# Minibinder design against a bacterial DUF3037 domain-containing protein

Target sequence: MTGLSPFSYALVRVVPRIERGECVNVGVLLFCKSRDFLALGVRIDDARLAAFSPGLDLGAVRAALAGWAGTCAGDGPAEGKSLGERFGWLTAPRSTIVQPGPTHLGLTGDPEAELARLVELLVG

Starting binder: MEKQIREIIELLKKANEPLAEKMIEKANEILKNIKKMSREELQEAIIDLVYYYQDNLRPDLMSEEKQKLYQQIGKKLIKIIEELD

Backbone model:
């Protein structure tokens, strides 16, 4: 037996100008059903975002990410929804300033450590 | 099981890049030995392939089209793991 659990993740991206399709990764959202884990890992570099999009409203970006974190925690409209429903909601296509990328799968024995690893590897 | 691994190889060929080339090599090695493998040995070999995939996947460096191709590959890999479990 593996002792490992399947997990899903998506990159979390800032899209300052939706019409241009340009984006910058700012986090990872990770869901592991069998371990009851759903969490958002965020790494914001103000200088990098400002250089990428000088007119970008960093306050709006941070507010949107706080909303994602609240959804993970079951705040507001997410109250009473399963972690899988919250993950599905957050990873659905959208045209907001903060958007999910495609989901990807893996195996882990420690989803918290895997989230940290992915943030370090993929964000920044 | 052989069919599922061959399907993964076909998807990897479409990706046409160094990660896919290495995964094809590993998948072909599994197919070469598959009839001699116990269920546990096959499970371990597929898990090793999944680890290689997840450790080397860089969706931050890929087009969305390529990411979706690897998403399909990952789904098939995990399905094999679940069937062997």
């Amino acid at each position: 037996m593996t002792g490992l659990s399947p997990f899903s993740y998506a990159l979390v991206r800032v899209v300052p100008r939706i019409e241009r399709g340009e984006c910058v990764n700012v986090g990872v959202l990770l869901f592991c059903k069998s371990r009851d884990f759903l969490a958002l890992g965020v790494r914001i570099d103000d200088a990098r975002l400002a250089a990428f999009s000088p007119g970008l409203d960093l306050g709006a970006v941070r507010a949107a990410l706080a909303g994602w974190a609240g959804t993970c925690a079951g705040d507001g409209p997410a109250e009473g929804k399963s972690l899988g429903e919250r993950f599905g909601w957050l990873t659905a296509p959208r045209s907001t300033i903060v958007q999910p990328g495609p989901t990807h799968l893996g195996l882990t024995g420690d989803p918290e450590a895997e989230l940290a690893r992915l943030v370090e590897l993929l964000v920044g | 099981m052989e069919k599922q691994i061959r399907e993964i190889i076909e998807l990897l060929k479409k990706a046409n890049e160094p990660l896919a080339e290495k995964m094809i090599e590993k998948a072909n090695e599994i197919l070469k030995n598959i009839k001699k493998m116990s269920r546990e040995e096959l499970q371990e070999a597929i898990i090793d392939l999944v680890y290689y995939y997840q450790d080397n996947l860089r969706p931050d460096l890929m087009s969305e089209e390529k990411q979706k191709l690897y998403q399909q590959i990952g789904k098939k890999l995990i399905k094999i793991i679940e069937e062997l479990d």

All structures and changes in binding described here are predicted, not measured.

## Helices 3 and 4 and the target's strands

Trial 1 makes E82D in helix 4 of the starting binder, the first parent, where Glu82 only grazes target Pro6. The substitution is predicted to enhance affinity and is carried forward. Asp82 has no stable target contact. Binder Lys68 now meets target Pro102, while binder Gln43 and Ile47 leave target Thr2. These distant shifts do not clearly explain the gain.

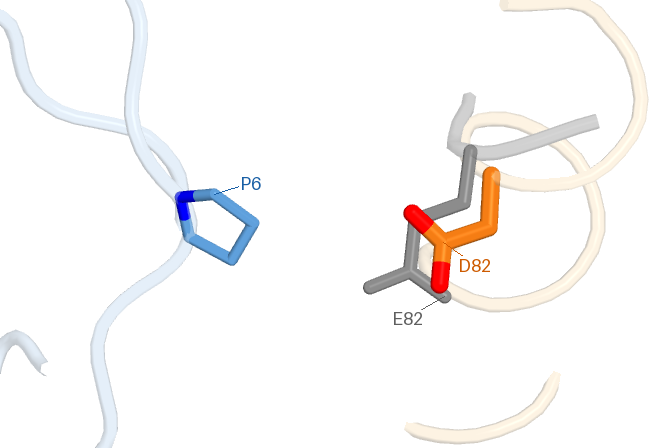
E82D beside target Pro6, with the old side chain in gray, the new one in orange and the target in blue. Dashes in these pictures mark polar contacts in a single prediction; only those that persist from model to model count as bonds in the text.

Trial 2 is R58K/K75E. In the parent, loop residue Arg58 rests against target Leu121, and Lys75 of helix 4 against target Leu105. The pair renders the binder far less potent in the prediction and is dropped. No reliable pose emerges. An acid may sit poorly beside Leu105, or lysine may be a poor substitute for the broader arginine, but the effects cannot be separated.

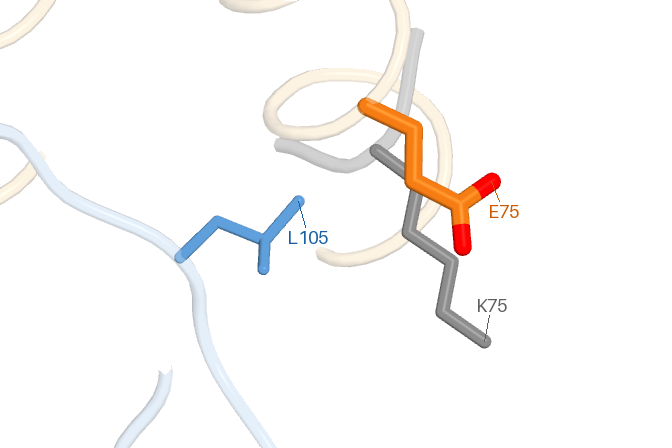
K75E with target Leu105.

Trial 3 makes Y51E/Q54A in helix 3. Binder Tyr51 touches target Leu4, while Gln54 lies over target Gly106 and hydrogen-bonds to the backbone of target Leu107. The parent is expected to be much the better binder, and it stays. The variant cannot be placed with confidence. Alanine cannot make the glutamine's hydrogen bond, a plausible cost, though the new charge near Leu4 may also contribute.

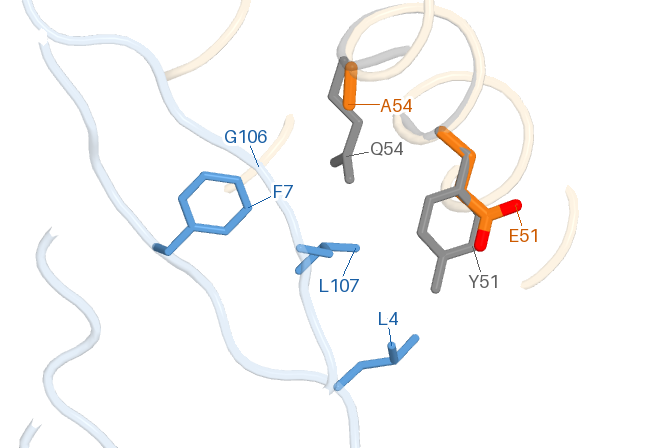
Y51E/Q54A laid onto the parent's pose, with target Leu4, Phe7, Gly106 and Leu107.

Trial 4, Q71H, replaces a helix 4 glutamine that hydrogen-bonds to target Thr103, including its backbone. The substitution reduces predicted affinity and is not kept. His71 leans on target Leu105 instead. The binder gains contacts with target Met1 and Thr2, but its Ile47, Leu57 and Pro59 part from target Leu107, His104 and Tyr9, respectively. Losing the Thr103 bonds in this parent probably lets the binder shift.

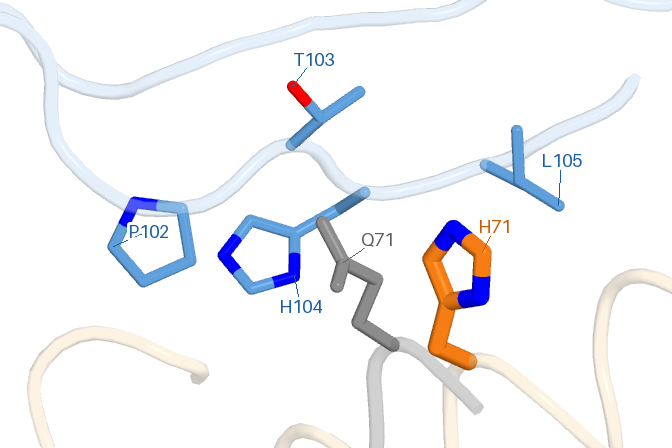
Q71H with target Pro102, Thr103, His104 and Leu105.

Trial 5 is Q67H/I78N, both in helix 4. Binder Gln67 touches target Pro102 and His104, hydrogen-bonding to the latter, and Ile78 sits against target Leu105 and Leu107. The changes leave the modelled binder far less potent and are discarded. His67 preserves the glutamine's contacts, whereas Asn78 loses Leu107. Binder Ile81 picks up that leucine, but other contacts with target Pro102 and Leu121 disappear. A polar amide among leucines is the likelier culprit, although neither change is tested alone.

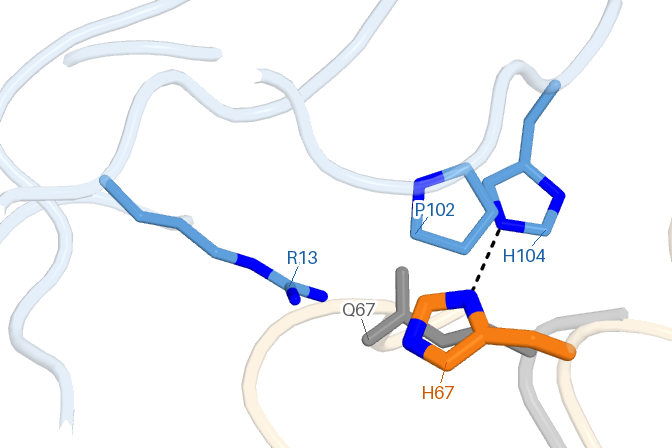
Q67H with target Arg13, Pro102 and His104.

Trial 6, Q67N/Q71H, replaces the binder glutamines that hydrogen-bond to target His104 and Thr103, respectively. The variant is predicted to outperform the parent and takes its place, with Asp82 retained. Asn67 keeps the His104 bond and the contact with target Pro102, and His71 lies against Thr103 and bonds to its backbone. Binder Ile47, Ile78 and Ile81 gain contacts with target Leu4, Gly106 and Leu107, while the losses include a salt bridge from binder Glu64 to target Arg13.

Since Q71H alone sets this same parent back, Asn67 makes the difference when His71 is present. Its shorter side chain may let helix 4 settle where the histidine can reach the strand's backbone. Q67N by itself is untested.

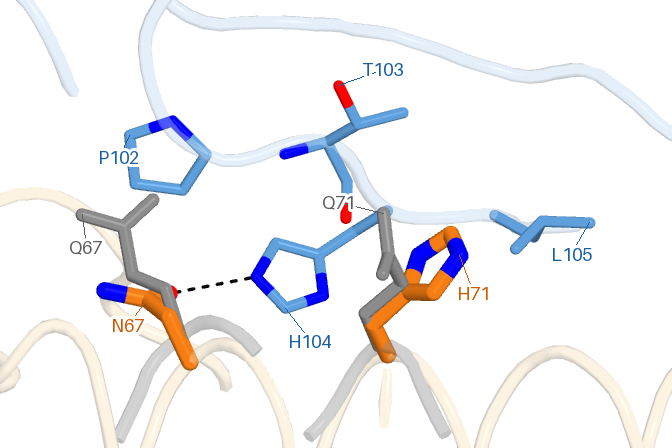
Q67N/Q71H with target Pro102, Thr103, His104 and Leu105.

## The loop at target His104 and its flanking helices

Trial 7 is L57Q/H71R. Leu57, in the binder's loop, rests on target His104, and His71 holds the backbone of target Thr103. The substitutions sharply reduce computed affinity, so the parent stands. Gln57 trades His104 for a hydrogen bond to target Tyr9. Arg71 still touches Thr103 but no longer bonds to it, and binder Ile78 and Ile81 give up their recently gained contacts. Either the lost cover on His104 or the lost backbone bond could be responsible.

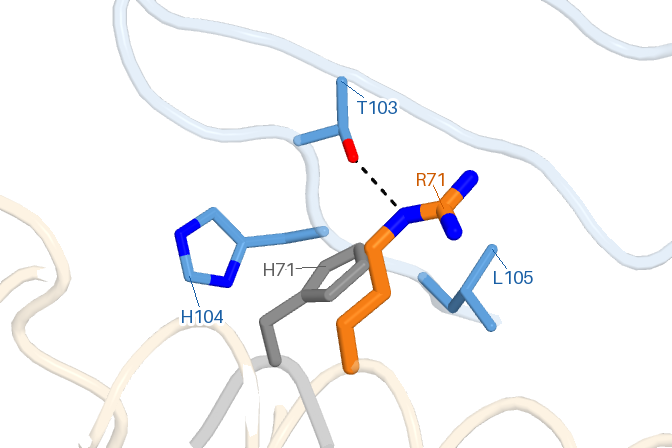
H71R with target Thr103, His104 and Leu105.

Trial 8, I47L/L57G, changes the same loop leucine together with Ile47 of helix 3, which touches target Thr2, Leu4 and Leu107. The pair is predicted to render the binder far less potent and is set aside. Leu47 reaches target Met1 and Leu4 only, and Gly57 merely brushes target Leu122. New hydrogen bonds from binder Tyr53 and Gln54 to target His104 and Glu114 apparently do not compensate. Both trials that remove Leu57 fare badly, suggesting that its nonpolar bulk matters, but each includes a second change.

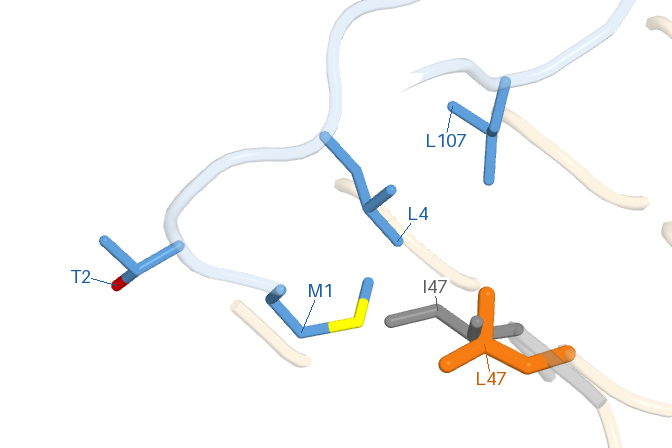
I47L with target Met1, Thr2, Leu4 and Leu107.

## Around target Leu4 and Pro6

Trial 9 is Y51R/D82E. Binder Tyr51 lies against target Leu4, and Asp82 has no lasting partner on the target. The variant is expected to roughly match the parent, which is retained. Arg51 skims target Leu4 and Leu107, and Glu82 skims target Pro6, so the aromatic ring appears dispensable.

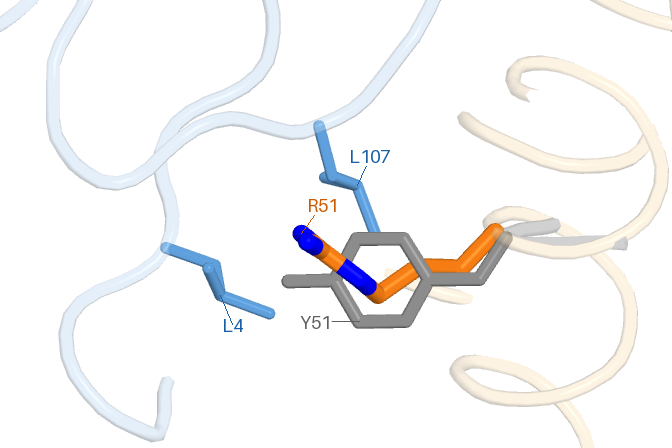
Y51R with target Leu4 and Leu107.

Trial 10, E44Q/Y51R, again replaces the tyrosine at target Leu4, along with Glu44 of helix 3, which makes no persistent target contact. The substitutions are about neutral for predicted affinity and are not adopted. Gln44 stays clear of the target, and here Arg51 does rest on Leu4, probably through its aliphatic stem. The isoleucine contacts gained in trial 6 lapse without evident cost, so they alone are unlikely to explain that trial's gain.

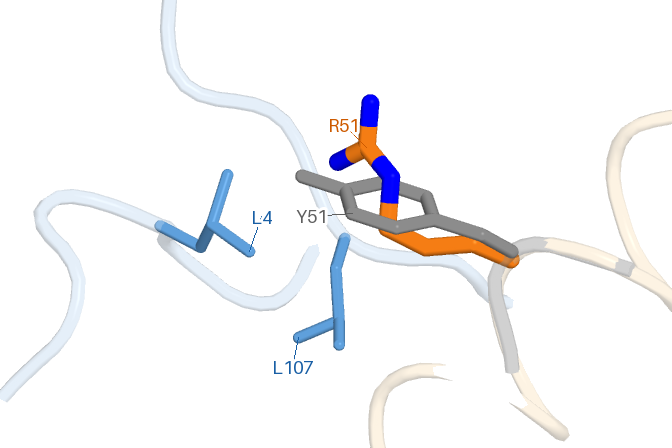
Y51R, from the E44Q/Y51R variant, with target Leu4 and Leu107.

Trial 11 makes D82E alone, restoring the starting residue where the binder's aspartate has no regular contact. It leaves the modelled binder neither more nor less potent, and Asp82 stays. Glu82 again just grazes target Pro6. The advantage of aspartate in trial 1 thus seems to depend on the surrounding sequence, for reasons the contacts do not reveal.

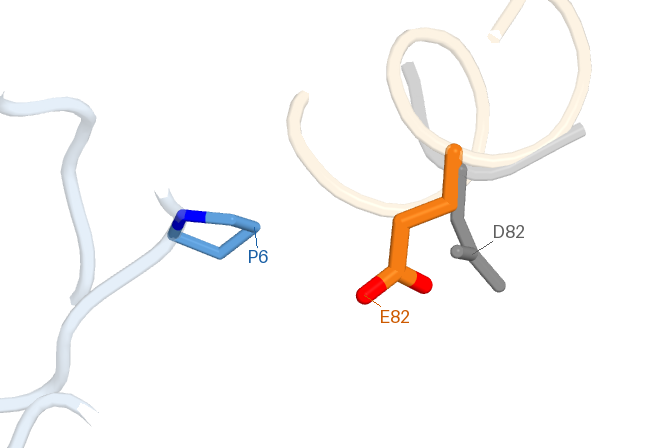
D82E with target Pro6.

## Along the strand from target Pro102 to Leu107

Trial 12 is P59L/D85Q. The binder's loop residue Pro59 nestles among target Tyr9, His104 and Leu122, and its terminal Asp85 touches target Met1. The parent is predicted to remain the better binder by a wide margin. Leu59 contacts target Pro102 and His104, abandoning Tyr9 and Leu122, and Gln85 hardly reaches Met1. Binder Asp60 gains a salt bridge to target Arg13, but Asn67 loses its Pro102 contact and His104 bond. Proline's rigid ring probably shapes the loop for this site, though a cost from D85Q cannot be excluded.

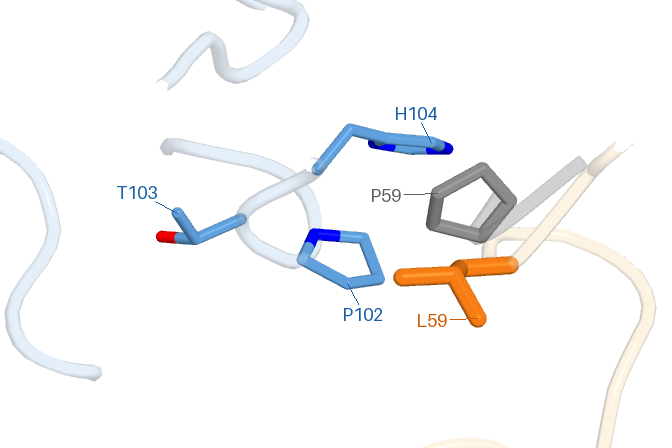
P59L with target Pro102, Thr103 and His104, the parent laid onto the variant's pose.

Trial 13, Q54W, replaces the helix 3 glutamine that covers target Gly106 and bonds to the backbone of target Leu107. The substitution greatly reduces predicted affinity and is dropped. Trp54 touches target Phe7, Gly106 and Glu114 and hydrogen-bonds to Glu114, but the backbone bond is gone and several binder isoleucine contacts lapse. A slim amide that pairs with the strand seems to suit this spot better than a large ring, consistent with the alanine variant in trial 3.

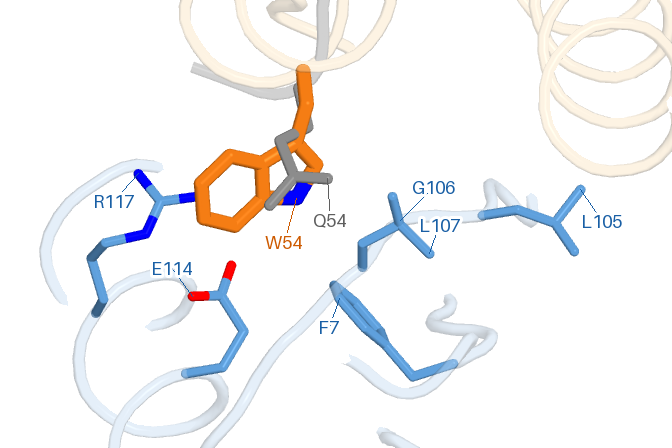
Q54W with target Phe7, Leu105, Gly106, Leu107, Glu114 and Arg117.

## The target's leucine patch and binder helix 1

Trial 14 isolates Y51R, removing the binder's ring from target Leu4. The change renders the binder about equally potent in the prediction, and the parent is kept. Arg51 makes only glancing contact with target Leu4 and Leu107, while binder Gln54 adds contact with Leu107. Close packing at position 51 appears to contribute little.

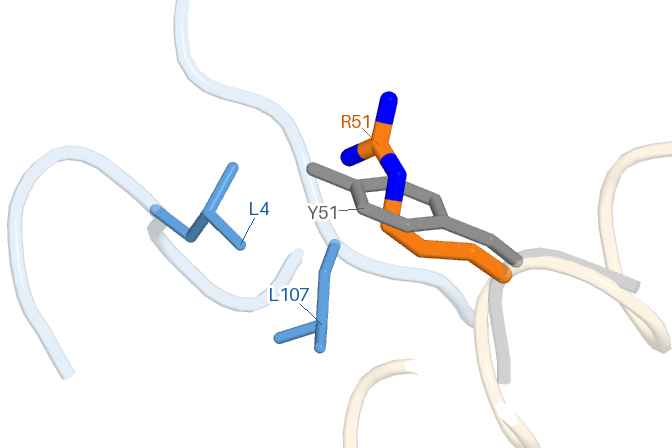
Y51R alone, with target Leu4 and Leu107.

Trial 15 makes Q4R in binder helix 1, where Gln4 has no sustained target contact. The variant is expected to bind about as well as the parent and is not carried forward. Arg4 does not engage the target either, which probably explains the result, although binder Pro59 picks up target Leu11.

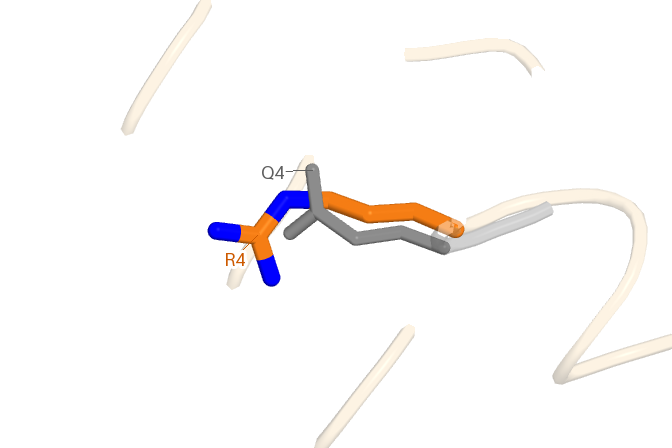
Q4R, with no target residue near enough to draw.

Trial 16 is Y51L/I78M. Binder Tyr51 touches target Leu4, and Ile78 spans target Pro6, Leu105, Gly106 and Leu107. The substitutions are roughly neutral for computed affinity, so the parent stays. Leu51 only brushes Leu107, and binder Ile47 exchanges target Leu4 for Met1. Met78 keeps all of the isoleucine's partners. Set beside the asparagine of trial 5, this suggests that position 78 needs hydrophobic character more than an exact shape.

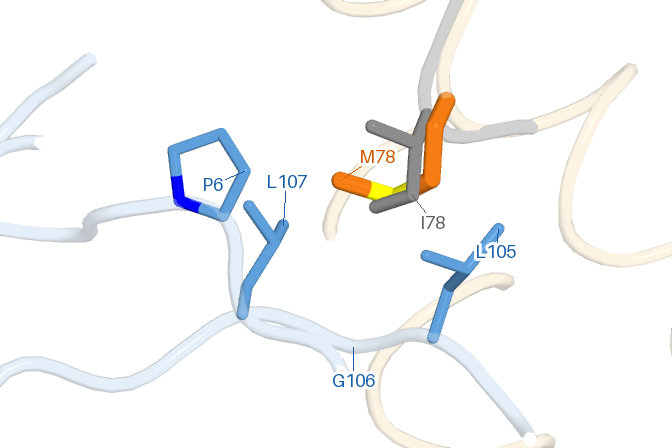
I78M with target Pro6, Leu105, Gly106 and Leu107.

## The whole interface

The best design is that of trial 6, which carries Q67N/Q71H/E82D. It has a confidently modelled interface and is predicted to bind far better than the starting binder.

Final sequence: MEKQIREIIELLKKANEPLAEKMIEKANEILKNIKKMSREELQEAIIDLVYYYQDNLRPDLMSEEKNKLYHQIGKKLIKIIDELD

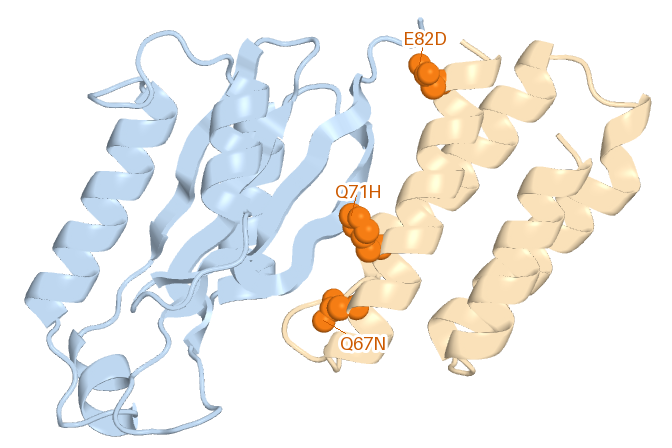
The final complex, with the target in pale blue, the binder in pale orange and the Q67N/Q71H/E82D side chains as orange spheres.

The predictions favor a binder that follows the target strand from Pro102 to Leu107 with well-placed polar side chains: Gln54 bonding to the Leu107 backbone, His71 to the Thr103 backbone and Asn67 to His104. His71 is favored together with Asn67, and not with Gln67. Around these bonds, the favored design offers nonpolar cover. Binder Ile47, Val50, Ile78 and Ile81 gather around target Leu107, with methionine also accepted at 78, while binder Leu57 and Pro59 fit against target His104.

Binder position 51 tolerates arginine or leucine, and the changes tried at 4, 44 and, in the final background, 82 make little predicted difference. The clearest thing to avoid is trading Gln54 for a bulky ring, even one that adds contacts. Paired changes also argue, less firmly, against a polar residue at binder position 78, acids at 51 or 75, arginine at 71, and replacing Ile47, Leu57, Arg58 or Pro59.